The target, 10-deacetylbaccatin III 10-O-acetyltransferase from Mesangiospermae (possibly one domain of it): MAATSLAFVARRGEPELVAPAGLTPRELKRLSDLDDQESLRFYRSVIYFYRGRPSRPRADPARIIRHGLAAALVHYYPIAGRLRELPGRKLAVDCTGEGVCFVEADADVALDEFGDTLCPPVPCAGQLLCLPESNSAVVVDRPLLYMKVTRLRCGGFVFGIQVCHNLVDAPGVTQFLQAVGELAGGMEAPSVRPVWARELLDARDPPCPNYEHPEY

The starting design, an 89-residue minibinder: VDLADDFFDLFSITSKILHRVLDLYRNSDDGRDLFYDFTAKHGDRTYDVDVYIYRRDGDDDDDRHRVYIYINLYDDDGDLIMPFFIFFF

Predicted structure:
């Protein structure tokens, strides 16, 4: 009984900037030469689908995520800043505390309408992200992270994230989101230290790994 | 907050899964669609994990590769708990 084609329009709320919940260092952090590549100047997109829980009174996932996000940004404060281009096309993170872009939305679609296994291509994936035109080549002077929470008709929701590739890779995004969940749940600090943040502090050439000669 | 607890559990296990999946993907060099399955543990729970990696070459006017990583997470009863995907270039 699934629809023969899936089309929907998410009713989008006004974008807001979510800043760190407390004071954060103001500093300029240079990127390493590996992270400073021009080919990495784009946003990486991730989409998560969550089922609702019928046994609890309705909770607004956008408010819960927004709260945890603001708390997590105190510890991951470079994410709340902006990417700046220095002389020589070198990149640095200006830790301004301006915040990340956050959008709420509602879509009149149930999770099951995306298909049994949500296999690629995901229908209307562009409507589940803040930046429907992916691959914007301009990441400088823009939010380093865009986050969209779309509430579904069935009580589930969709969590779309776009992050500057120069700043964080996919495992780093997941680690950050774990911190968001932990702090929203009442923990006083993230359980995992922000390990990828140390790579943002070093612009020197890293040592080359020795892989030219495997003895397999 | 029960929803926040659900986020914590899910993001904790997906971080472990993503580290392993990205290692497997990085060591792949043939460009084909890939499938992996394995078991993951988090706390007292065990999960079956199916991973699909779908690679698409760029369109006529777009020379960037698109890679989709689709992960199905199943509980001890075999029920699908959470699908998700990662779209990157």
């Amino acid at each position: 009984m699934a629809a023969t084609s899936l089309a929907f329009v998410a009713r989008r709320g006004e974008p807001e900037l979510v800043a760190p919940a407390g004071l954060t260092p103001r500093e300029l952090k240079r990127l390493s030469d590996l992270d400073d590549q021009e080919s990495l100047r784009f946003y990486r997109s991730v989409i998560y689908f969550y089922r609702g829980r019928p046994s609890r009174p309705r909770a607004d996932p956008a408010r819960i995520i927004r709260h945890g996000l603001a708390a997590a940004l105190v510890h991951y404060y470079p994410i709340a800043g902006r990417l700046r281009e220095l002389p020589g096309r070198k990149l640095a993170v200006d830790c301004t505390g301006e915040g990340v872009c956050f959008v709420e939305a509602d879509a009149d679609v149930a999770l099951d309408e995306f298909g049994d296994t949500l296999c690629p291509p995901v229908p209307c994936a562009g409507q589940l992200l803040c930046l429907p035109e992916s691959n914007s080549a301009v990441v400088v002077d823009r939010p380093l992270l865009y986050m969209k929470v779309t509430r579904l008709r069935c009580g589930g929701f969709v969590f779309g994230i776009q992050v500057c590739h120069n700043l964080v890779d996919a495992p780093g995004v997941t680690q950050f989101l774990q911190a968001v969940g932990e702090l929203a749940g009442g923990m006083e600090a993230p359980s995992v230290r922000p390990v990828w943040a140390r790579e943002l502090l070093d612009a020197r050439d890293p040592p080359c790994p020795n892989y030219e000669h495997p003895e397999y | 907050v029960d929803l926040a607890d659900d986020f914590f559990d899910l993001f904790s296990i997906t971080s472990k899964i993503l580290h392993r999946v990205l290692d497997l993907y990085r060591n792949s060099d043939d460009g084909r669609d890939l499938f992996y399955d394995f078991t993951a543990k988090h706390g007292d729970r065990t999960y079956d994990v199916d991973v699909y990696i779908y690679r698409r070459d760029g369109d006529d006017d777009d020379d960037r590769h698109r890679v989709y990583i689709y992960i199905n997470l199943y509980d001890d009863d075999g029920d699908l708990i959470m699908p998700f995907f990662i779209f990157f270039f």

The site had two parts. The binder's first helix lay against a largely hydrophobic surface formed by target strands (Tyr48, Tyr50, Phe157, Phe159) and helices (Ile64, Ile65, Leu177). Its fourth strand paired with the target strand at Ser45 and Ile47, beside the target loop running from Leu118 to Val122.

All structures and outcomes here were computed, and no affinity was measured. Each variant was built on the best design so far, the incumbent, and compared with it.

The predicted outcome for Phe84 to Tyr, against the starting design, was a wash, and the mutation was not kept. This fourth-strand ring traded contact with target Tyr48 for target Phe49, and the added hydroxyl brought no evident benefit.

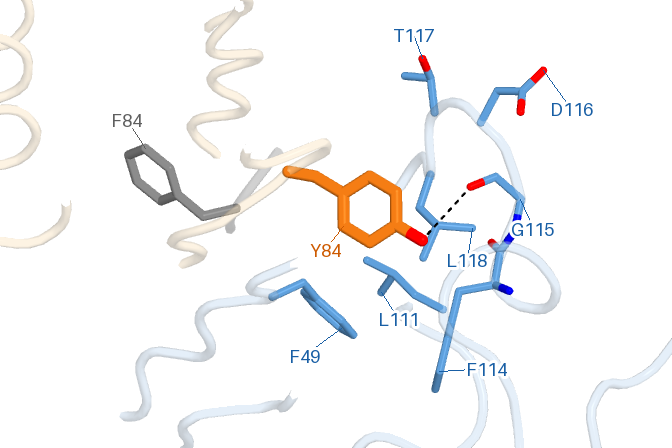
Phe84 to Tyr, with the old side chain gray, the new one orange and target residues, including Phe49 and Leu118, blue. These views use one predicted model apiece and draw its polar contacts as dashes; the text goes by what most predictions agree on, which may be fewer bonds.

Together, Ser12 to Val, Ser15 to Pro and Phe88 to Ile left predicted affinity about unchanged, so the incumbent stayed. The helix serines had only grazed the target, whereas Val12 reached target Gly181 and Glu182, and Pro15 met target Thr174 and Leu177. Ile88 still lay against target Arg44. The cost of proline in a helix may have offset the added packing.

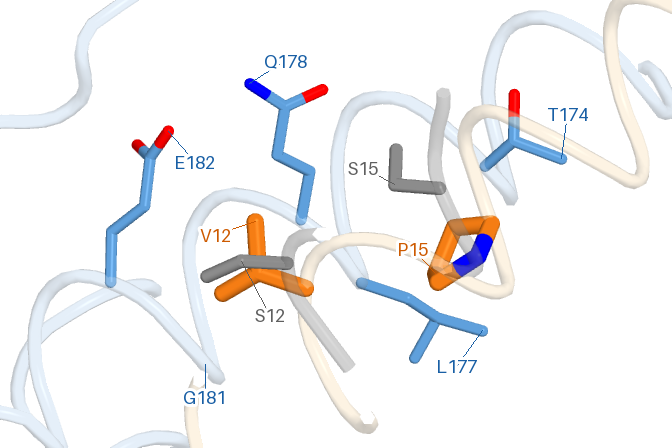
Ser15 to Pro and Ser12 to Val near target Thr174, Leu177, Gly181 and Glu182, with the old binder laid onto the new pose.

Pro83 to Ala produced tighter predicted binding and became the incumbent. Proline, which has no backbone NH to donate, had merely brushed target Phe49. Alanine formed a backbone hydrogen bond with it and packed against target Leu118. The pose shifted, and binder Ile81 paired with the backbone of target Arg51. The longer strand pairing probably outweighed the packing lost elsewhere, including at target Tyr50.

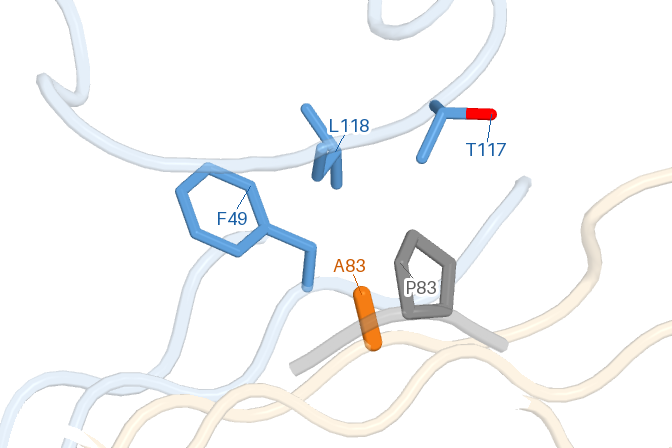
Pro83 to Ala beside target Phe49, Thr117 and Leu118.

Engineered into the incumbent, Asp23 to Ile loosened modelled binding and was dropped. Neither residue at this first-helix position made steady contact with the target, so the contacts did not explain the loss.

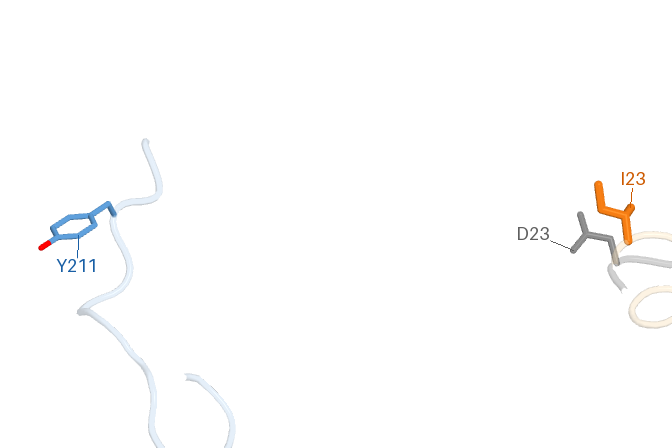
Asp23 to Ile, shown with target Tyr211.

The variant with His19 to Trp, Asp23 to Trp and Ile86 to Ser was expected to bind more weakly than the incumbent and was set aside. From previously unengaged helix positions, both tryptophans reached target Pro206, and Trp19 also met target Leu201. Ser86 stayed against target Val46. The pose moved, however, and binder Tyr54 left target Pro120, so the new packing may have come at the expense of the existing fit.

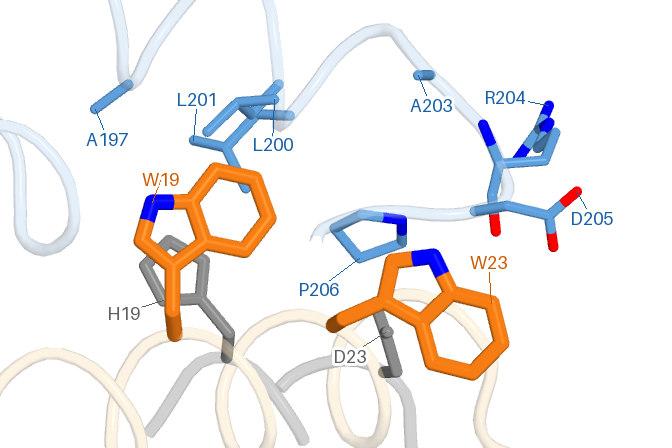
His19 to Trp and Asp23 to Trp near target Leu201 and Pro206.

The computed outcome for Leu3 to Gln, Gly58 to Asp, Phe84 to Lys and Phe89 to Asn was a gain, and all were carried forward. Leu3 had rested on target Tyr50 and Ala59; in a shifted pose, Gln3 hydrogen-bonded to target Tyr50 and the backbone of target Arg53. Lys84 retained the packing against target Tyr48, added a hydrogen bond to it and reached target Val46. Position 58 stayed out of contact, and position 89 let go of target Glu133. Side chains able both to pack and to hydrogen-bond plausibly suited the target's tyrosines, though no mutation was tested alone.

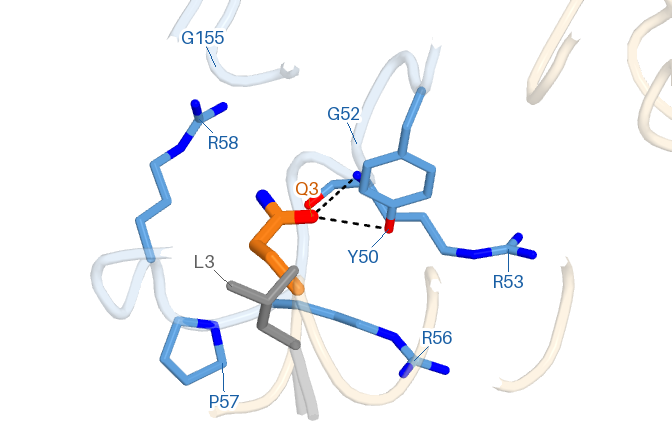
Leu3 to Gln among target Tyr50, Gly52 and Arg53.

Phe8 to Ile, Arg64 to Leu and Met82 to Phe severely compromised predicted affinity and were discarded. The smaller Ile8 held on to target Gly181 but lost target Ile65, and Leu64 gave up the arginine's contact with target Phe42. Phe82 leaned on target Phe49, which methionine had only skimmed. As the pose changed, binder Phe7 lost target Tyr48 and Phe159, suggesting a less well seated helix.

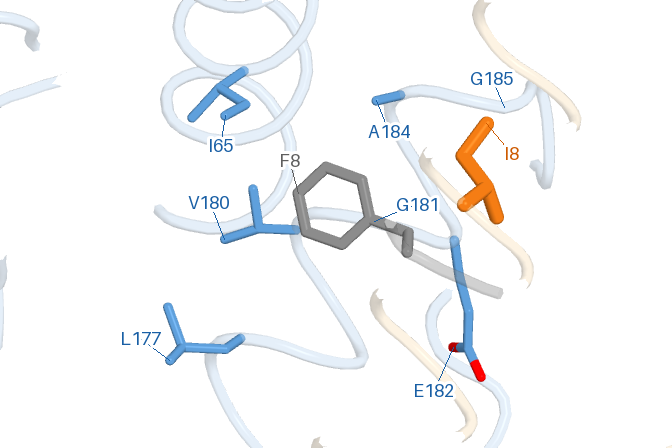
Phe8 to Ile with target Ile65, Gly181 and Ala184.

Val1 to Leu, Leu80 to Trp and Met82 to Ser produced far looser modelled binding than the incumbent, which stood. Position 1 remained unengaged, and Ser82, like methionine, made only glancing contact. Trp80 preserved the backbone bond to target Arg51 and spread its packing from target Leu118 to Arg51 and Leu111. But the binder shifted, its Asp6 leaving target Tyr50 and its Phe11 leaving target Thr174. Either the bulky tryptophan or the missing methionine could have been responsible.

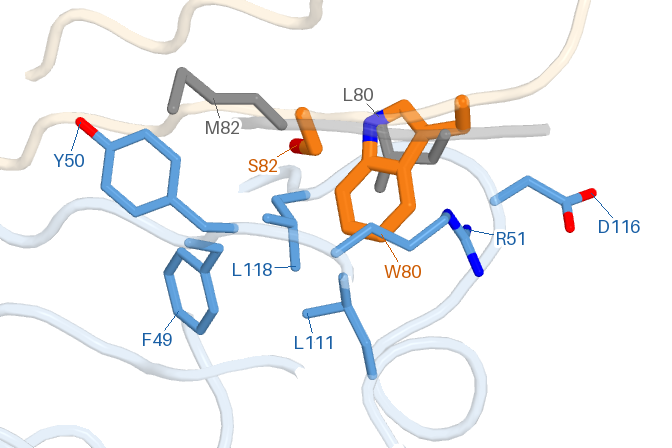
Leu80 to Trp and Met82 to Ser near target Phe49, Tyr50, Arg51 and Leu118.

Introduced together, Asp2 to Met, Gln3 to Phe, Asn72 to Trp and Ile86 to Met preserved predicted binding and were not adopted. Met2 lay against target Arg53 instead of Arg56. Phe3 exchanged glutamine's hydrogen bonds for the target's hydrophobic patch of Pro61, Ile64 and Phe157, while Trp72 added target Pro120 and Met86 added target Ala170. In the altered pose, binder Ala4, Phe7 and Phe8 each lost some packing, so the trades may have cancelled.

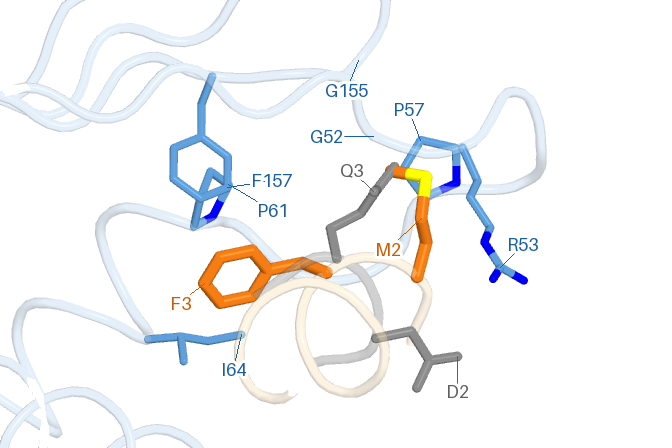
Gln3 to Phe and Asp2 to Met with target Arg53, Pro61, Ile64 and Phe157.

The Phe11 to Met variant was predicted to bind more strongly than the incumbent and replaced it. This helix residue stayed against target Tyr48 and Leu177 while giving up target Thr174 and Gln178. Flexible methionine may have fitted between the target's strand and helix more comfortably than a rigid ring, although the contacts alone did not account for the gain.

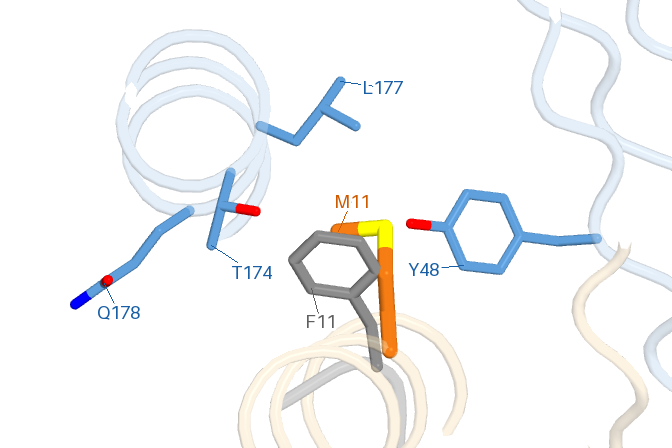
Phe11 to Met among target Tyr48, Thr174, Leu177 and Gln178.

For Ile86 to Ala, the computed outcome was a draw, and the incumbent remained. The packing against target Val46 disappeared, as did the backbone bond between binder Phe87 and target Ser45. This end of the strand apparently contributed little.

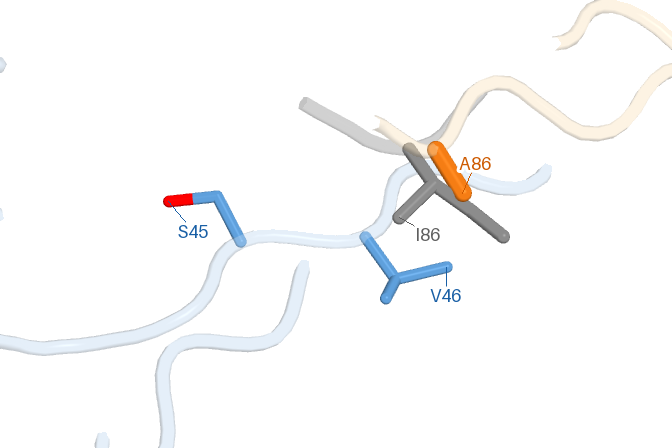
Ile86 to Ala beside target Ser45 and Val46.

Ala4 to Met, Ser12 to Met and Phe87 to Ile boosted predicted affinity and were all kept. Ala4 had touched only target Ile64, whereas Met4 also covered target Pro61, Ile65 and Phe157. Met12 reached target Leu177 and Gln178, where serine had had no steady partner. Ile87 lost target Leu129 but maintained the backbone bond to target Ser45. Fuller hydrophobic packing along the helix was the likely reason, though the contributions were not separated.

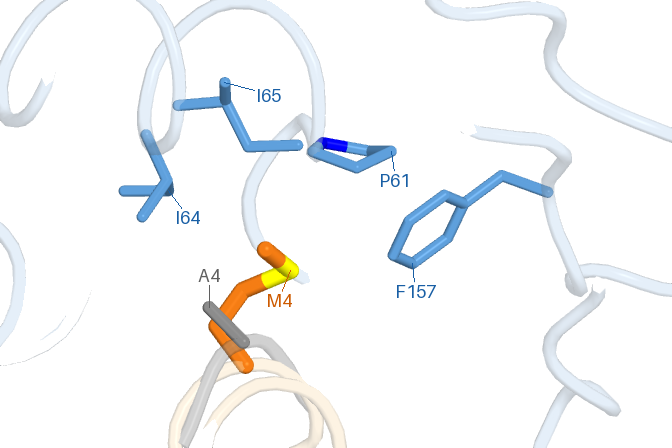
Ala4 to Met with target Pro61, Ile64, Ile65 and Phe157.

Met4 to Phe, Tyr70 to His, Ala83 to Phe and Lys84 to Ile gave looser computed binding and were rejected. Phe4 gained target Ala59 and Asp60 but lost target Ile65, and Phe83 added target Leu111. Tyr70, on the third strand, had spanned target Leu118, Cys119, Pro120 and Val122, of which the smaller histidine retained only Leu118. Ile84 could not supply lysine's hydrogen bond to target Tyr48. The pose also shifted and binder Gln3 lost hydrogen bonds, leaving several possible causes.

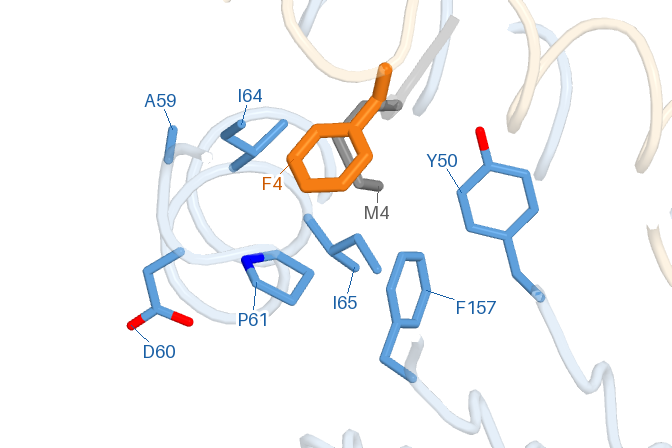
Met4 to Phe near target Ala59, Pro61, Ile64 and Phe157.

Tried again in the newer incumbent, Ile86 to Ala preserved modelled binding and was not retained. Alanine only skirted target Val46, where isoleucine had packed, again suggesting that this contact was dispensable.

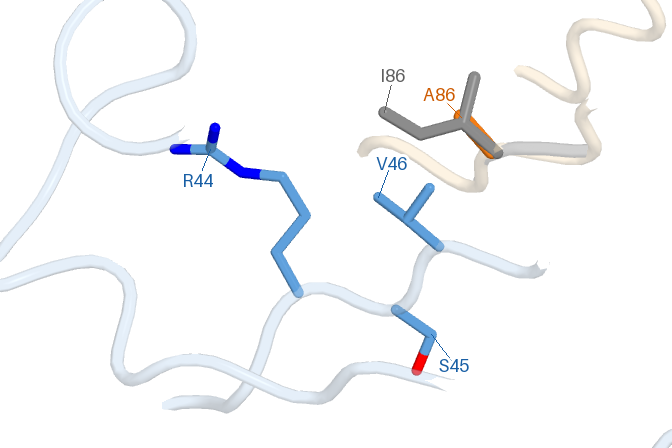
Ile86 to Ala alongside target Arg44, Ser45 and Val46.

The variant with Tyr70 to Phe, Leu80 to Tyr, Ile81 to Lys and Phe88 to Leu was expected to bind on par with the incumbent and did not displace it. Phe70 covered the same target loop residues, implying that the ring mattered more than the hydroxyl. Tyr80 swapped a backbone bond to target Arg51 for packing against target Leu111. Lys81 stayed paired with target Arg51 but brought a like charge near target Arg53, and Leu88 still met target Arg44.

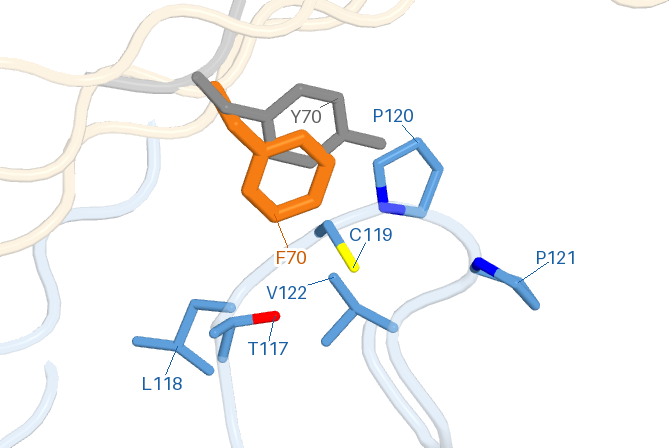
Tyr70 to Phe with target Leu118, Cys119, Pro120 and Val122.

The predicted outcome for Gln3 to Glu, Phe38 to Arg, Asp79 to Glu and Met82 to Glu was a large loss, and none was kept. Glu3 and Glu79 formed salt bridges with target Arg56 and Arg51 respectively, while position 38 remained out of contact. However, Glu3 lacked glutamine's hydrogen bonds, Glu82 lost methionine's packing against target Tyr48 and Tyr50, and binder Asp6 no longer packed against Tyr50. The salt bridges probably could not make up for uncovering these aromatic rings.

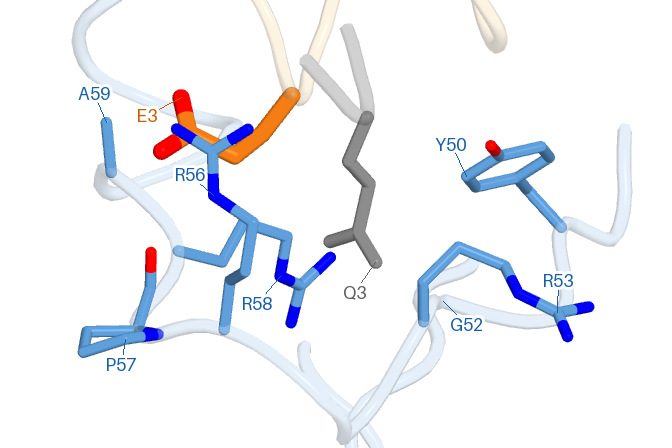
Gln3 to Glu among target Tyr50, Arg53, Arg56 and Arg58.

The best design overall, predicted to bind far better than the start and with a confidently modelled interface, was: VDQMDDFFDLMMITSKILHRVLDLYRNSDDGRDLFYDFTAKHGDRTYDVDVYIYRRDDDDDDDRHRVYIYINLYDDDGDLIMAKFIIFN

It carried Leu3 to Gln, Ala4 to Met, Phe11 to Met, Ser12 to Met, Gly58 to Asp, Pro83 to Ala, Phe84 to Lys, Phe87 to Ile and Phe89 to Asn.

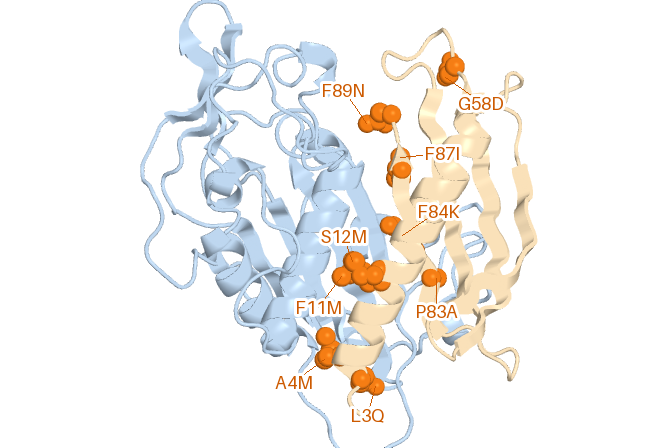
The final complex, with the target pale blue, the binder pale orange and side chains that differ from the start as orange spheres.

The predictions favored a binder strand paired with the target from Ser45 to Arg51, through binder positions 81, 83, 85 and 87, with alanine rather than proline at 83. On the binder helix they favored hydrophobic side chains: Phe7, Phe8 and flexible methionines at 4, 11 and 12, of which only Met11 was shown to help alone. Around the target's Tyr48 and Tyr50, they favored packing combined with hydrogen bonds from binder Gln3, Asp6 and Lys84. A tyrosine or phenylalanine at binder position 70 covered the target loop, while 86 and 88 tolerated smaller side chains.

The predictions went against hydrophobic replacements for binder Asp23, and against added bulk or salt bridges that came at the cost of established contacts. Every variant that replaced binder Met82 fared far worse, so they also favored keeping it, although it was never changed alone.